# Mutating a minibinder against the J domain of Listeria DnaJ

Target, the J domain of the chaperone DnaJ from Listeria monocytogenes serotype 4a: DYYEVLGISKSASADEIKKAYRKLSKQYHPDINKEAGADEKFKEISEAYEALSDPQKRAQYDQYG

Starting minibinder, 83 residues: NNIDPGSPKGRRVLRRLRRLARVYKFVIPGHGPAIDEAIDLLRRVVLAGDKGLVDEIRRKISHMKEEDQKVVMQAALNVIREN

The two are predicted to dock like this:
């Protein structure tokens, strides 16, 4: 689910996760994109990134998610 | 259309520009000095009303990837439009 939110493989490297977050941040960051719904989308991608960027949190997500 | 940087509105603009500099540097790595110059120019556009400097922002970032130039200009124009 979080991998789908970032549009990456479940086998993605840490670098690929960060690059996906950076790319989506360009699209949806509220300082850049003022369209309705962008803020909600940015919250989704930020939540996914927080869960997947930390190796310990990622291992927990992969185990229980 | 000068905004006093010491006024409540001026302080809010300056805080927003500092935040925007951090956002740009995160989403566009490797262009720190050009981003700092673009933010300084944007500050002068917004606080002093010097709208001729918008074209200078475009020139300072012209070596960036086209996608990144669009990101810089989109957010800069948002700040200008809202102030």
């Amino acid at each position: 689910d979080y991998y789908e939110v970032l549009g990456i493989s479940k086998s993605a490297s840490a670098d690929e996760i960060k690059k996906a977050y950076r790319k989506l941040s360009k699209q949806y960051h509220p300082d850049i994109n003022k369209e309705a719904g962008a803020d909600e989308k940015f919250k989704e991608i930020s939540e996914a990134y927080e869960a997947l960027s930390d190796p310990q949190k990622r291992a927990q997500y992969d185990q229980y998610g | 259309n000068n905004i006093d940087p010491g006024s409540p509105k001026g302080r809010r603009v300056l805080r927003r520009l500092r935040r925007l500099a951090r956002v740009y540097k995160f989403v566009i790595p490797g262009h720190g000095p050009a981003i700092d110059e673009a933010i300084d120019l944007l500050r002068r556009v917004v606080l002093a009303g010097d709208k001729g400097l918008v074209d200078e922002i475009r020139r300072k970032i012209s070596h960036m990837k086209e996608e990144d130039q669009k990101v810089v200009m989109q957010a800069a124009l948002n700040v200008i439009r809202e102030n």

The site on the target comprised Lys18, Tyr21, Arg22, Ser25, Lys26 and Tyr49 in helices, and His29, Asp31, Ile32, Asn33 and Lys34 in a loop. All structures and outcomes here were computed by a model, and none was measured in the laboratory.

In the starting binder, helix 1 brought Arg19 into a salt bridge with target Asp31, Val23 against target His29, and Val27 against target Ser25 and Lys26. Binder Phe26 rested on target Tyr21 and made a backbone hydrogen bond to target Arg22, which binder Pro29 also touched. From helix 4, Glu67 and Asp68 paired with target Lys26, while Val71, Gln74, Ala75 and Asn78 gathered around target Ile32.

Each round mutated the parent, meaning the best design so far, and was judged against it.

## Round 1: V23K and V27Y

With V23K and V27Y, predicted affinity fell sharply. The model could no longer place the binder reliably. The two helix 1 valines had fitted against target His29, Ser25 and Lys26. Lysine added positive charge near an already basic surface and tyrosine needed much more room, so either could have been responsible. Both were discarded.

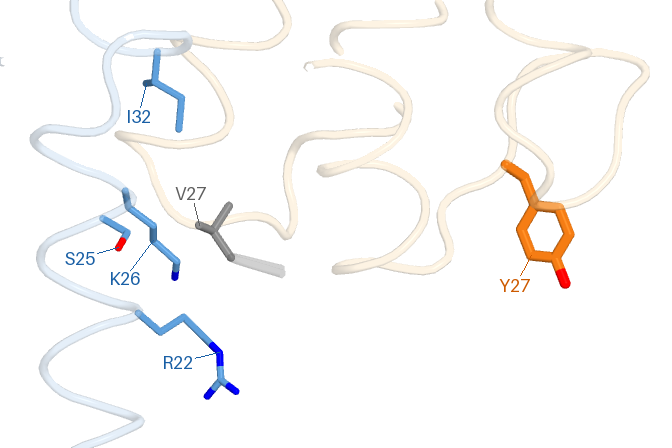
V27Y laid onto the parent's pose near target Arg22, Ser25, Lys26 and Ile32, with the old side chain gray, the new one orange and the target blue, as in all close-ups. Here and below, any dashes link polar atoms that lie close in one sampled model; only those that persist from model to model count as bonds in the text.

## Round 2: R16K and N78R

The variant carrying R16K and N78R was far inferior by the score, and no dependable complex emerged. Binder Arg16 had sat near the like charge of target Lys34, a situation lysine would preserve. Binder Asn78 had hydrogen-bonded to the backbone of target Ile32 and leaned on Lys34. Putting a long cation there seemed the likelier problem. The parent stayed.

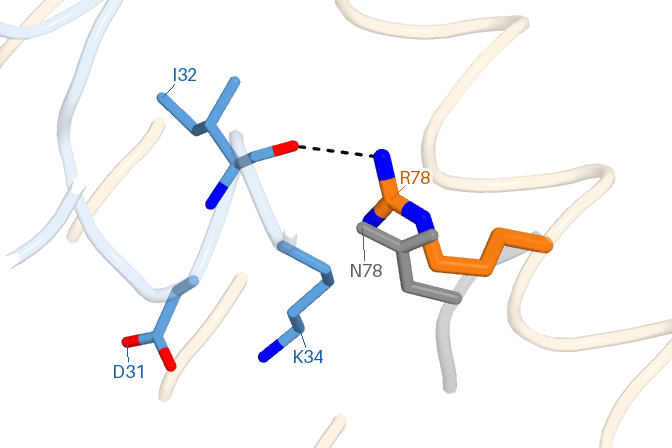
N78R with target Asp31, Ile32 and Lys34.

## Round 3: R16L and R19N

R16L and R19N together caused a steep fall in predicted affinity, leaving the binding mode uncertain. Leucine removed the positive charge near target Lys34, which might have helped. However, asparagine is too short and lacks the charge to reproduce binder Arg19's salt bridge with target Asp31, a plausible cost. Neither mutation was kept.

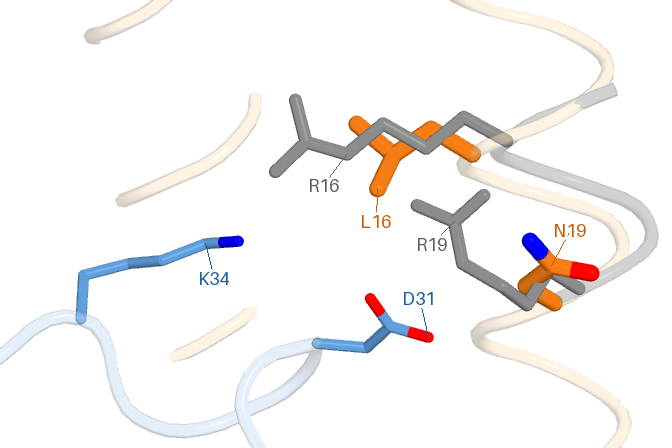
R19N and R16L with target Asp31 and Lys34.

## Round 4: L20R and P29Y

Combining L20R with P29Y gave a design far inferior by the score, with no trustworthy pose. Binder Leu20 had only grazed target Asp31, and an arginine there might have offered a charge partner. Binder Pro29 had lain against target Arg22. Its ring also restricts the backbone, so tyrosine may have disturbed the loop after helix 1. The pair was dropped.

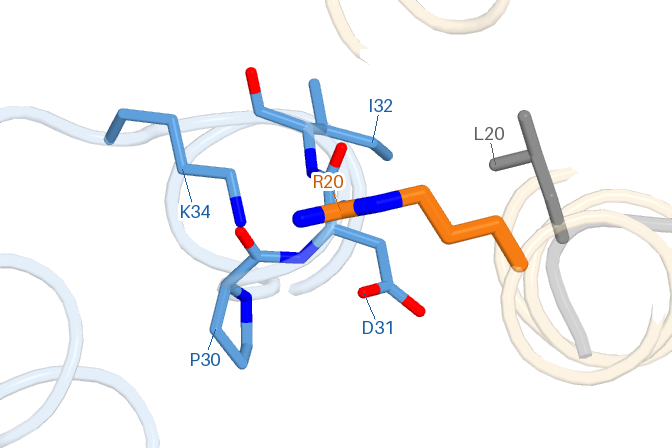
L20R laid onto the parent's pose, with target Pro30, Asp31, Ile32 and Lys34.

## Round 5: V27L and Q74R

With V27L and Q74R, predicted affinity rose. Binder Leu27 kept valine's contacts with target Ser25 and Lys26 and also reached Arg22, probably because its extra carbon extended the nonpolar surface. Binder Arg74 preserved glutamine's packing and backbone hydrogen bond with target Ile32, and additionally touched Asn33. Nearby, binder Asn78 gained a hydrogen bond to the backbone of target Asp31.

Both helices thus engaged more of the target, although the credit could not be divided between the mutations. This variant became the parent.

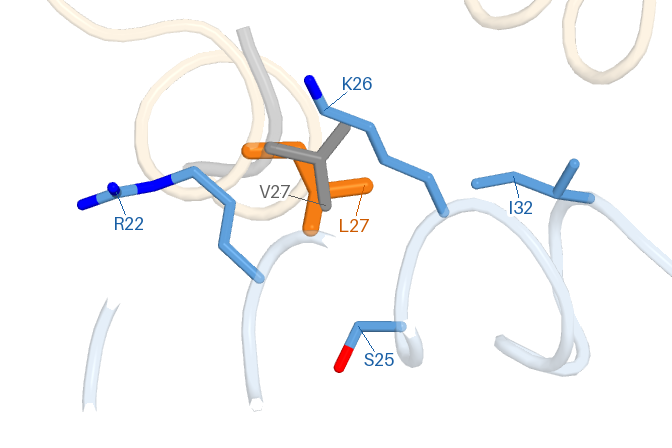
V27L with target Arg22, Ser25, Lys26 and Ile32.

## Round 6: R19Y and V71L

Predicted affinity fell a long way with R19Y and V71L, and the model settled on no convincing arrangement. Tyrosine gave up the charge that had paired binder Arg19 with target Asp31. Binder Val71 had nestled against target Lys26 and Ile32, where leucine, though similarly nonpolar, may have been too long. The round 5 parent remained.

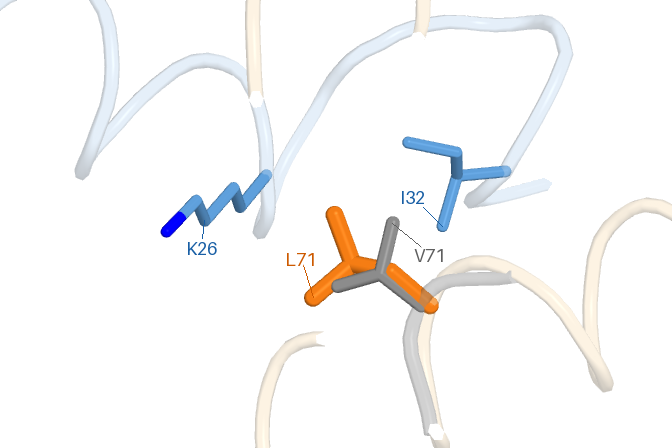
V71L laid onto the parent's pose, with target Lys26 and Ile32.

## Round 7: L27Y and R81Y

The L27Y and R81Y variant was far inferior by the score and could not be positioned with confidence. Binder Arg81 had hardly met target Lys34, whereas binder Leu27 had been seated against target Arg22, Ser25 and Lys26. Tyrosine at position 27 had now appeared in two unsuccessful pairs, suggesting that its ring did not fit. Both mutations were set aside.

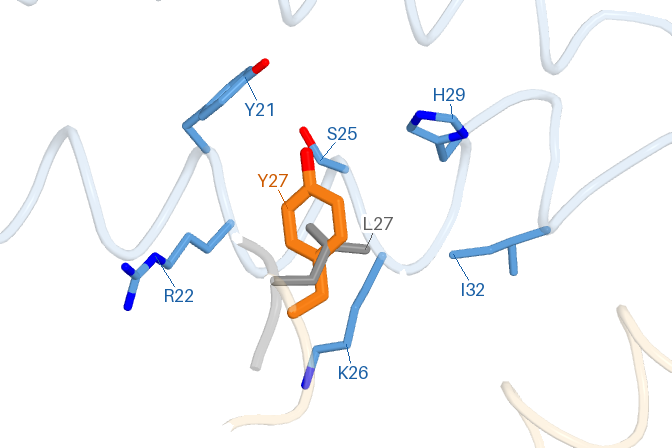
L27Y with target Tyr21, Arg22, Ser25, Lys26, His29 and Ile32.

## Round 8: V71R and N78G

V71R with N78G produced a large fall in predicted affinity, and the pose became unreliable. Arginine put bulk and positive charge where binder Val71 had met target Lys26 and Ile32. Glycine removed the amide with which binder Asn78 could grip the backbone of target Asp31 and Ile32, and it also tends to destabilize helices. Either might have sufficed, and neither was retained.

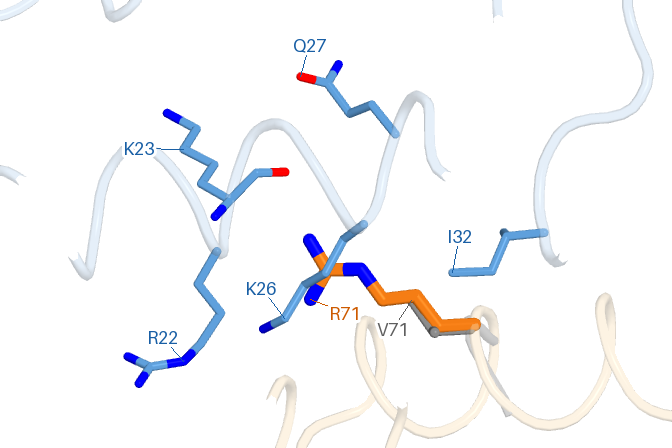
V71R laid onto the parent's pose, with target Arg22, Lys23, Lys26, Gln27 and Ile32.

## Round 9: P29N and E82D

By the score, the P29N and E82D design was far inferior. No credible complex was found. Aspartate kept the charge of binder Glu82, which had only brushed target Lys34. Asparagine replaced the rigid, nonpolar ring of binder Pro29 beside target Arg22, and looked the more disruptive change. The parent was unchanged.

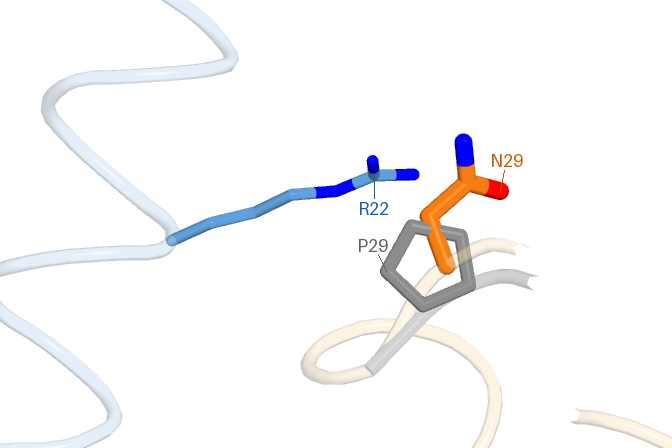
P29N with target Arg22.

## Round 10: P29L and E82L

Introducing P29L and E82L sent predicted affinity far down, again without a well-defined pose. Leucine could have supplied nonpolar contact with target Arg22, so binder Pro29 may have mattered for its shape or backbone constraint. Yet E82L also removed a negative charge near target Lys34, which clouded that reading. Both were rejected.

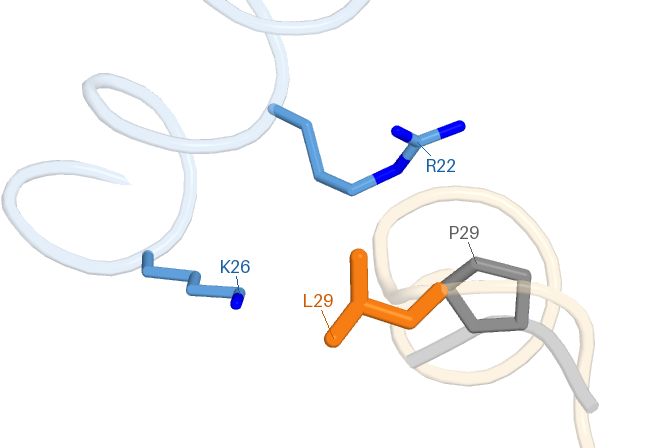
P29L laid onto the parent's pose, with target Arg22 and Lys26.

## Round 11: L27M and A75R

The pairing of L27M and A75R was far inferior by the score, and the binder's placement was left in doubt. Methionine was a modest, more flexible substitute for binder Leu27 against target Arg22, Ser25 and Lys26. Arginine was a drastic replacement for binder Ala75, whose methyl group had touched target Ile32. Crowding there was a reasonable guess, and the parent stood.

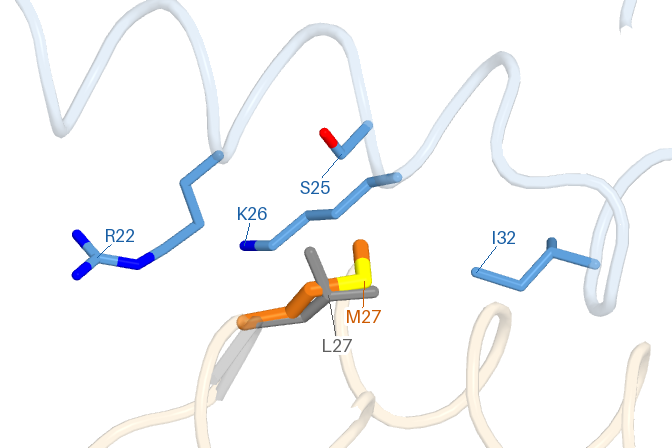
L27M laid onto the parent's pose, with target Arg22, Ser25, Lys26 and Ile32.

## Round 12: R16E and A75H

Under R16E and A75H, predicted affinity fell heavily, and no reliable structure of the complex resulted. Glutamate at binder position 16 could have attracted target Lys34, but might also have repelled Asp31. Histidine, like arginine before it, greatly enlarged binder position 75, consistent with there being little room beside target Ile32. Neither went forward.

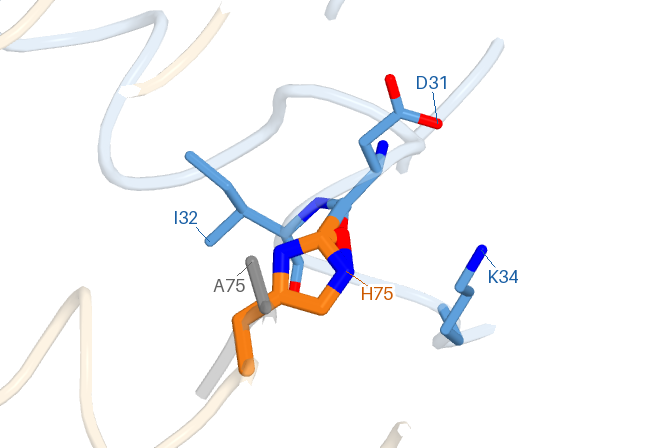
A75H with target Asp31, Ile32 and Lys34.

## Round 13: V23N and F26M

V23N and F26M left the design far inferior by the score, with its docking unresolved. Asparagine made binder position 23 polar where valine had rested on target His29. Methionine removed the aromatic ring that binder Phe26 had laid against target Tyr21. Both plausibly weakened helix 1 packing, and both were abandoned.

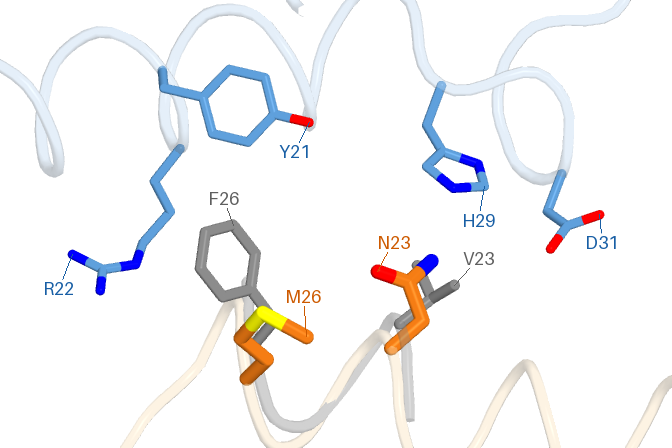
F26M and V23N laid onto the parent's pose, with target Tyr21, Arg22, His29 and Asp31.

## Round 14: R16K and R74K

With R16K and R74K, predicted affinity held about level. Binder Lys16 remained near the like charge of target Lys34. Binder Lys74 still packed against target Ile32, but lost arginine's backbone hydrogen bond and its contact with Asn33. Meanwhile, binder Leu20 settled against target Asp31.

The hydrogen bond from position 74 therefore appeared dispensable, and tolerance of R16K here pointed toward N78R as the trouble in round 2. With no clear gain, the parent was retained.

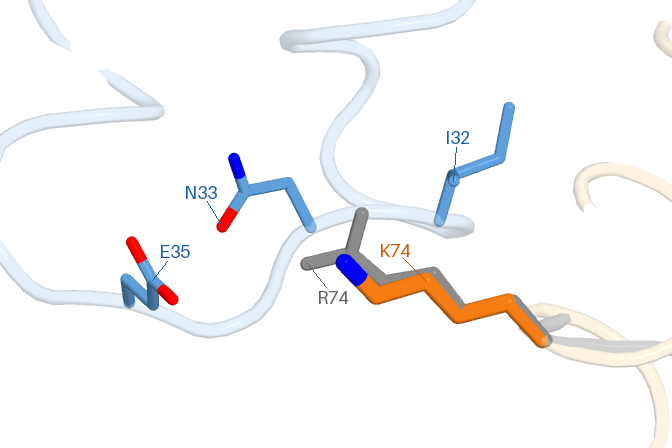
R74K with target Ile32, Asn33 and Glu35.

## Round 15: P29A and V71L

The P29A and V71L variant was far inferior by the score and yielded no secure pose. Alanine removed the proline ring beside target Arg22, and leucine again lengthened the side chain facing target Lys26 and Ile32. Both binder positions had featured in earlier losses, so neither could be singled out. The parent stayed in place.

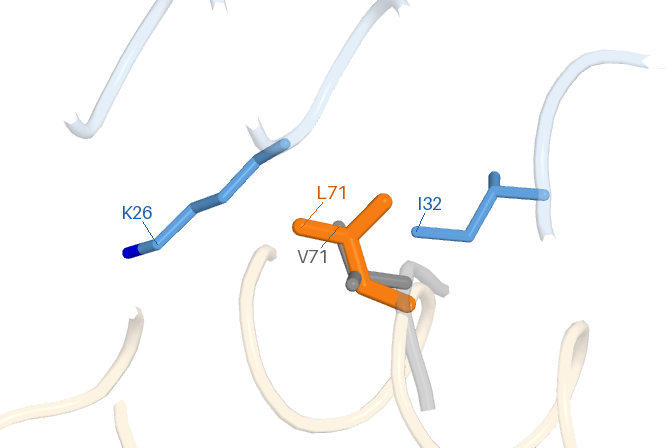
V71L with target Lys26 and Ile32.

## Round 16: R19Y and R74M

R19Y and R74M brought a large fall in predicted affinity. This time the model did give a pose. Binder Tyr19 traded the salt bridge with target Asp31 for packing and a hydrogen bond with His29, while binder Arg16 took over pairing with Asp31. Binder Met74 lost the backbone hydrogen bond and merely skimmed target Asp31 and Ile32, and binder Ala75 also lost contact with Ile32.

The new helix 1 contacts apparently did not compensate for a looser hold on the target loop. Because a pose survived R19Y here, V71L became the stronger suspect in round 6. Neither mutation was adopted.

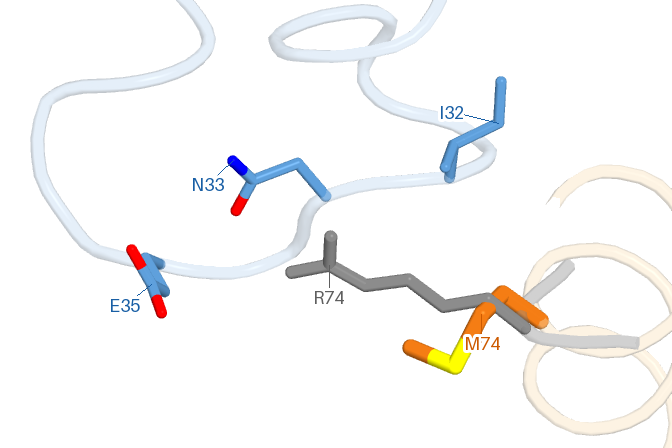
R74M with target Ile32, Asn33 and Glu35.

## Round 17: Y24L and K25N

The design with Y24L and K25N was superior by the score. Neither helix 1 position made steady contact with the target, before or after. Elsewhere, binder Leu20 came to rest on target Asp31 and binder Phe26 on target Arg22, while binder Arg74 lost touch with target Asn33 and binder Ala75 with target Ile32.

These contacts did not readily explain the gain. A subtle repositioning of helix 1, or less positive charge near a basic target, might have contributed. Both mutations were kept.

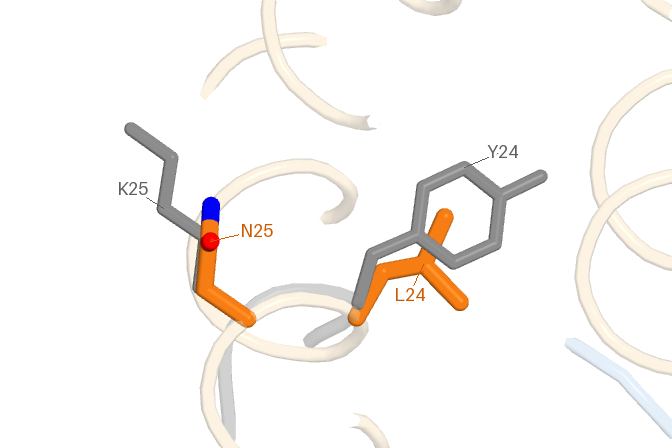
Y24L and K25N, with no target residue close enough to be drawn.

## The final design

The round 17 design, carrying Y24L, K25N, V27L and Q74R, was the best overall. It was far superior to the start by the score, and its interface was confidently modelled.

Final sequence: NNIDPGSPKGRRVLRRLRRLARVLNFLIPGHGPAIDEAIDLLRRVVLAGDKGLVDEIRRKISHMKEEDQKVVMRAALNVIREN

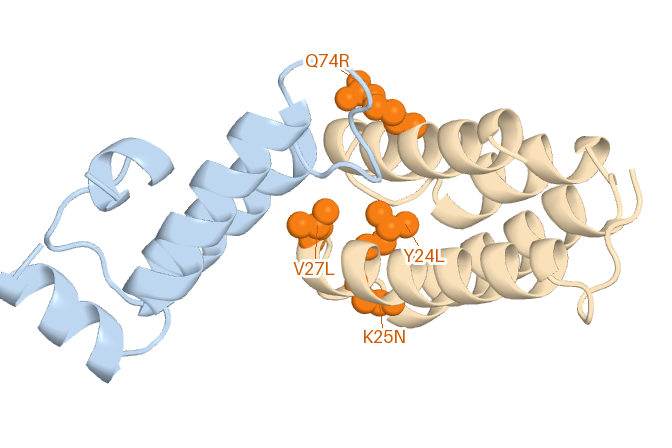
The whole final complex, with the target pale blue, the binder pale orange and side chains that differ from the start as orange spheres.

## What the target wants from a binder

Because mutations came in pairs, these preferences are inferences. Along helix 1, the predictions favored compact nonpolar residues and one aromatic ring: Val23 on target His29, Phe26 on target Tyr21 and Arg22, and Leu27 across target Arg22, Ser25 and Lys26. Every variant that replaced binder Pro29, beside target Arg22, fared badly.

Around the target loop, the predictions favored a small nonpolar Val71 against Ile32, a small residue at binder position 75, and the amide of Asn78 bonded to the backbone of Asp31 and Ile32. Binder position 74 suited a long, basic side chain, arginine or lysine, lying against target Ile32.

Complementary charges completed the final model, with binder Arg19 pairing with target Asp31, binder Asp68 with target Lys26, and binder Glu82 with target Lys34. The predictions argued against tyrosine at binder position 27, added bulk at 71 or 75, polar residues at 23, and replacing Arg19, Phe26, Pro29 or Asn78. They also favored the Leu24 and Asn25 pair, showing that positions outside the direct interface could matter.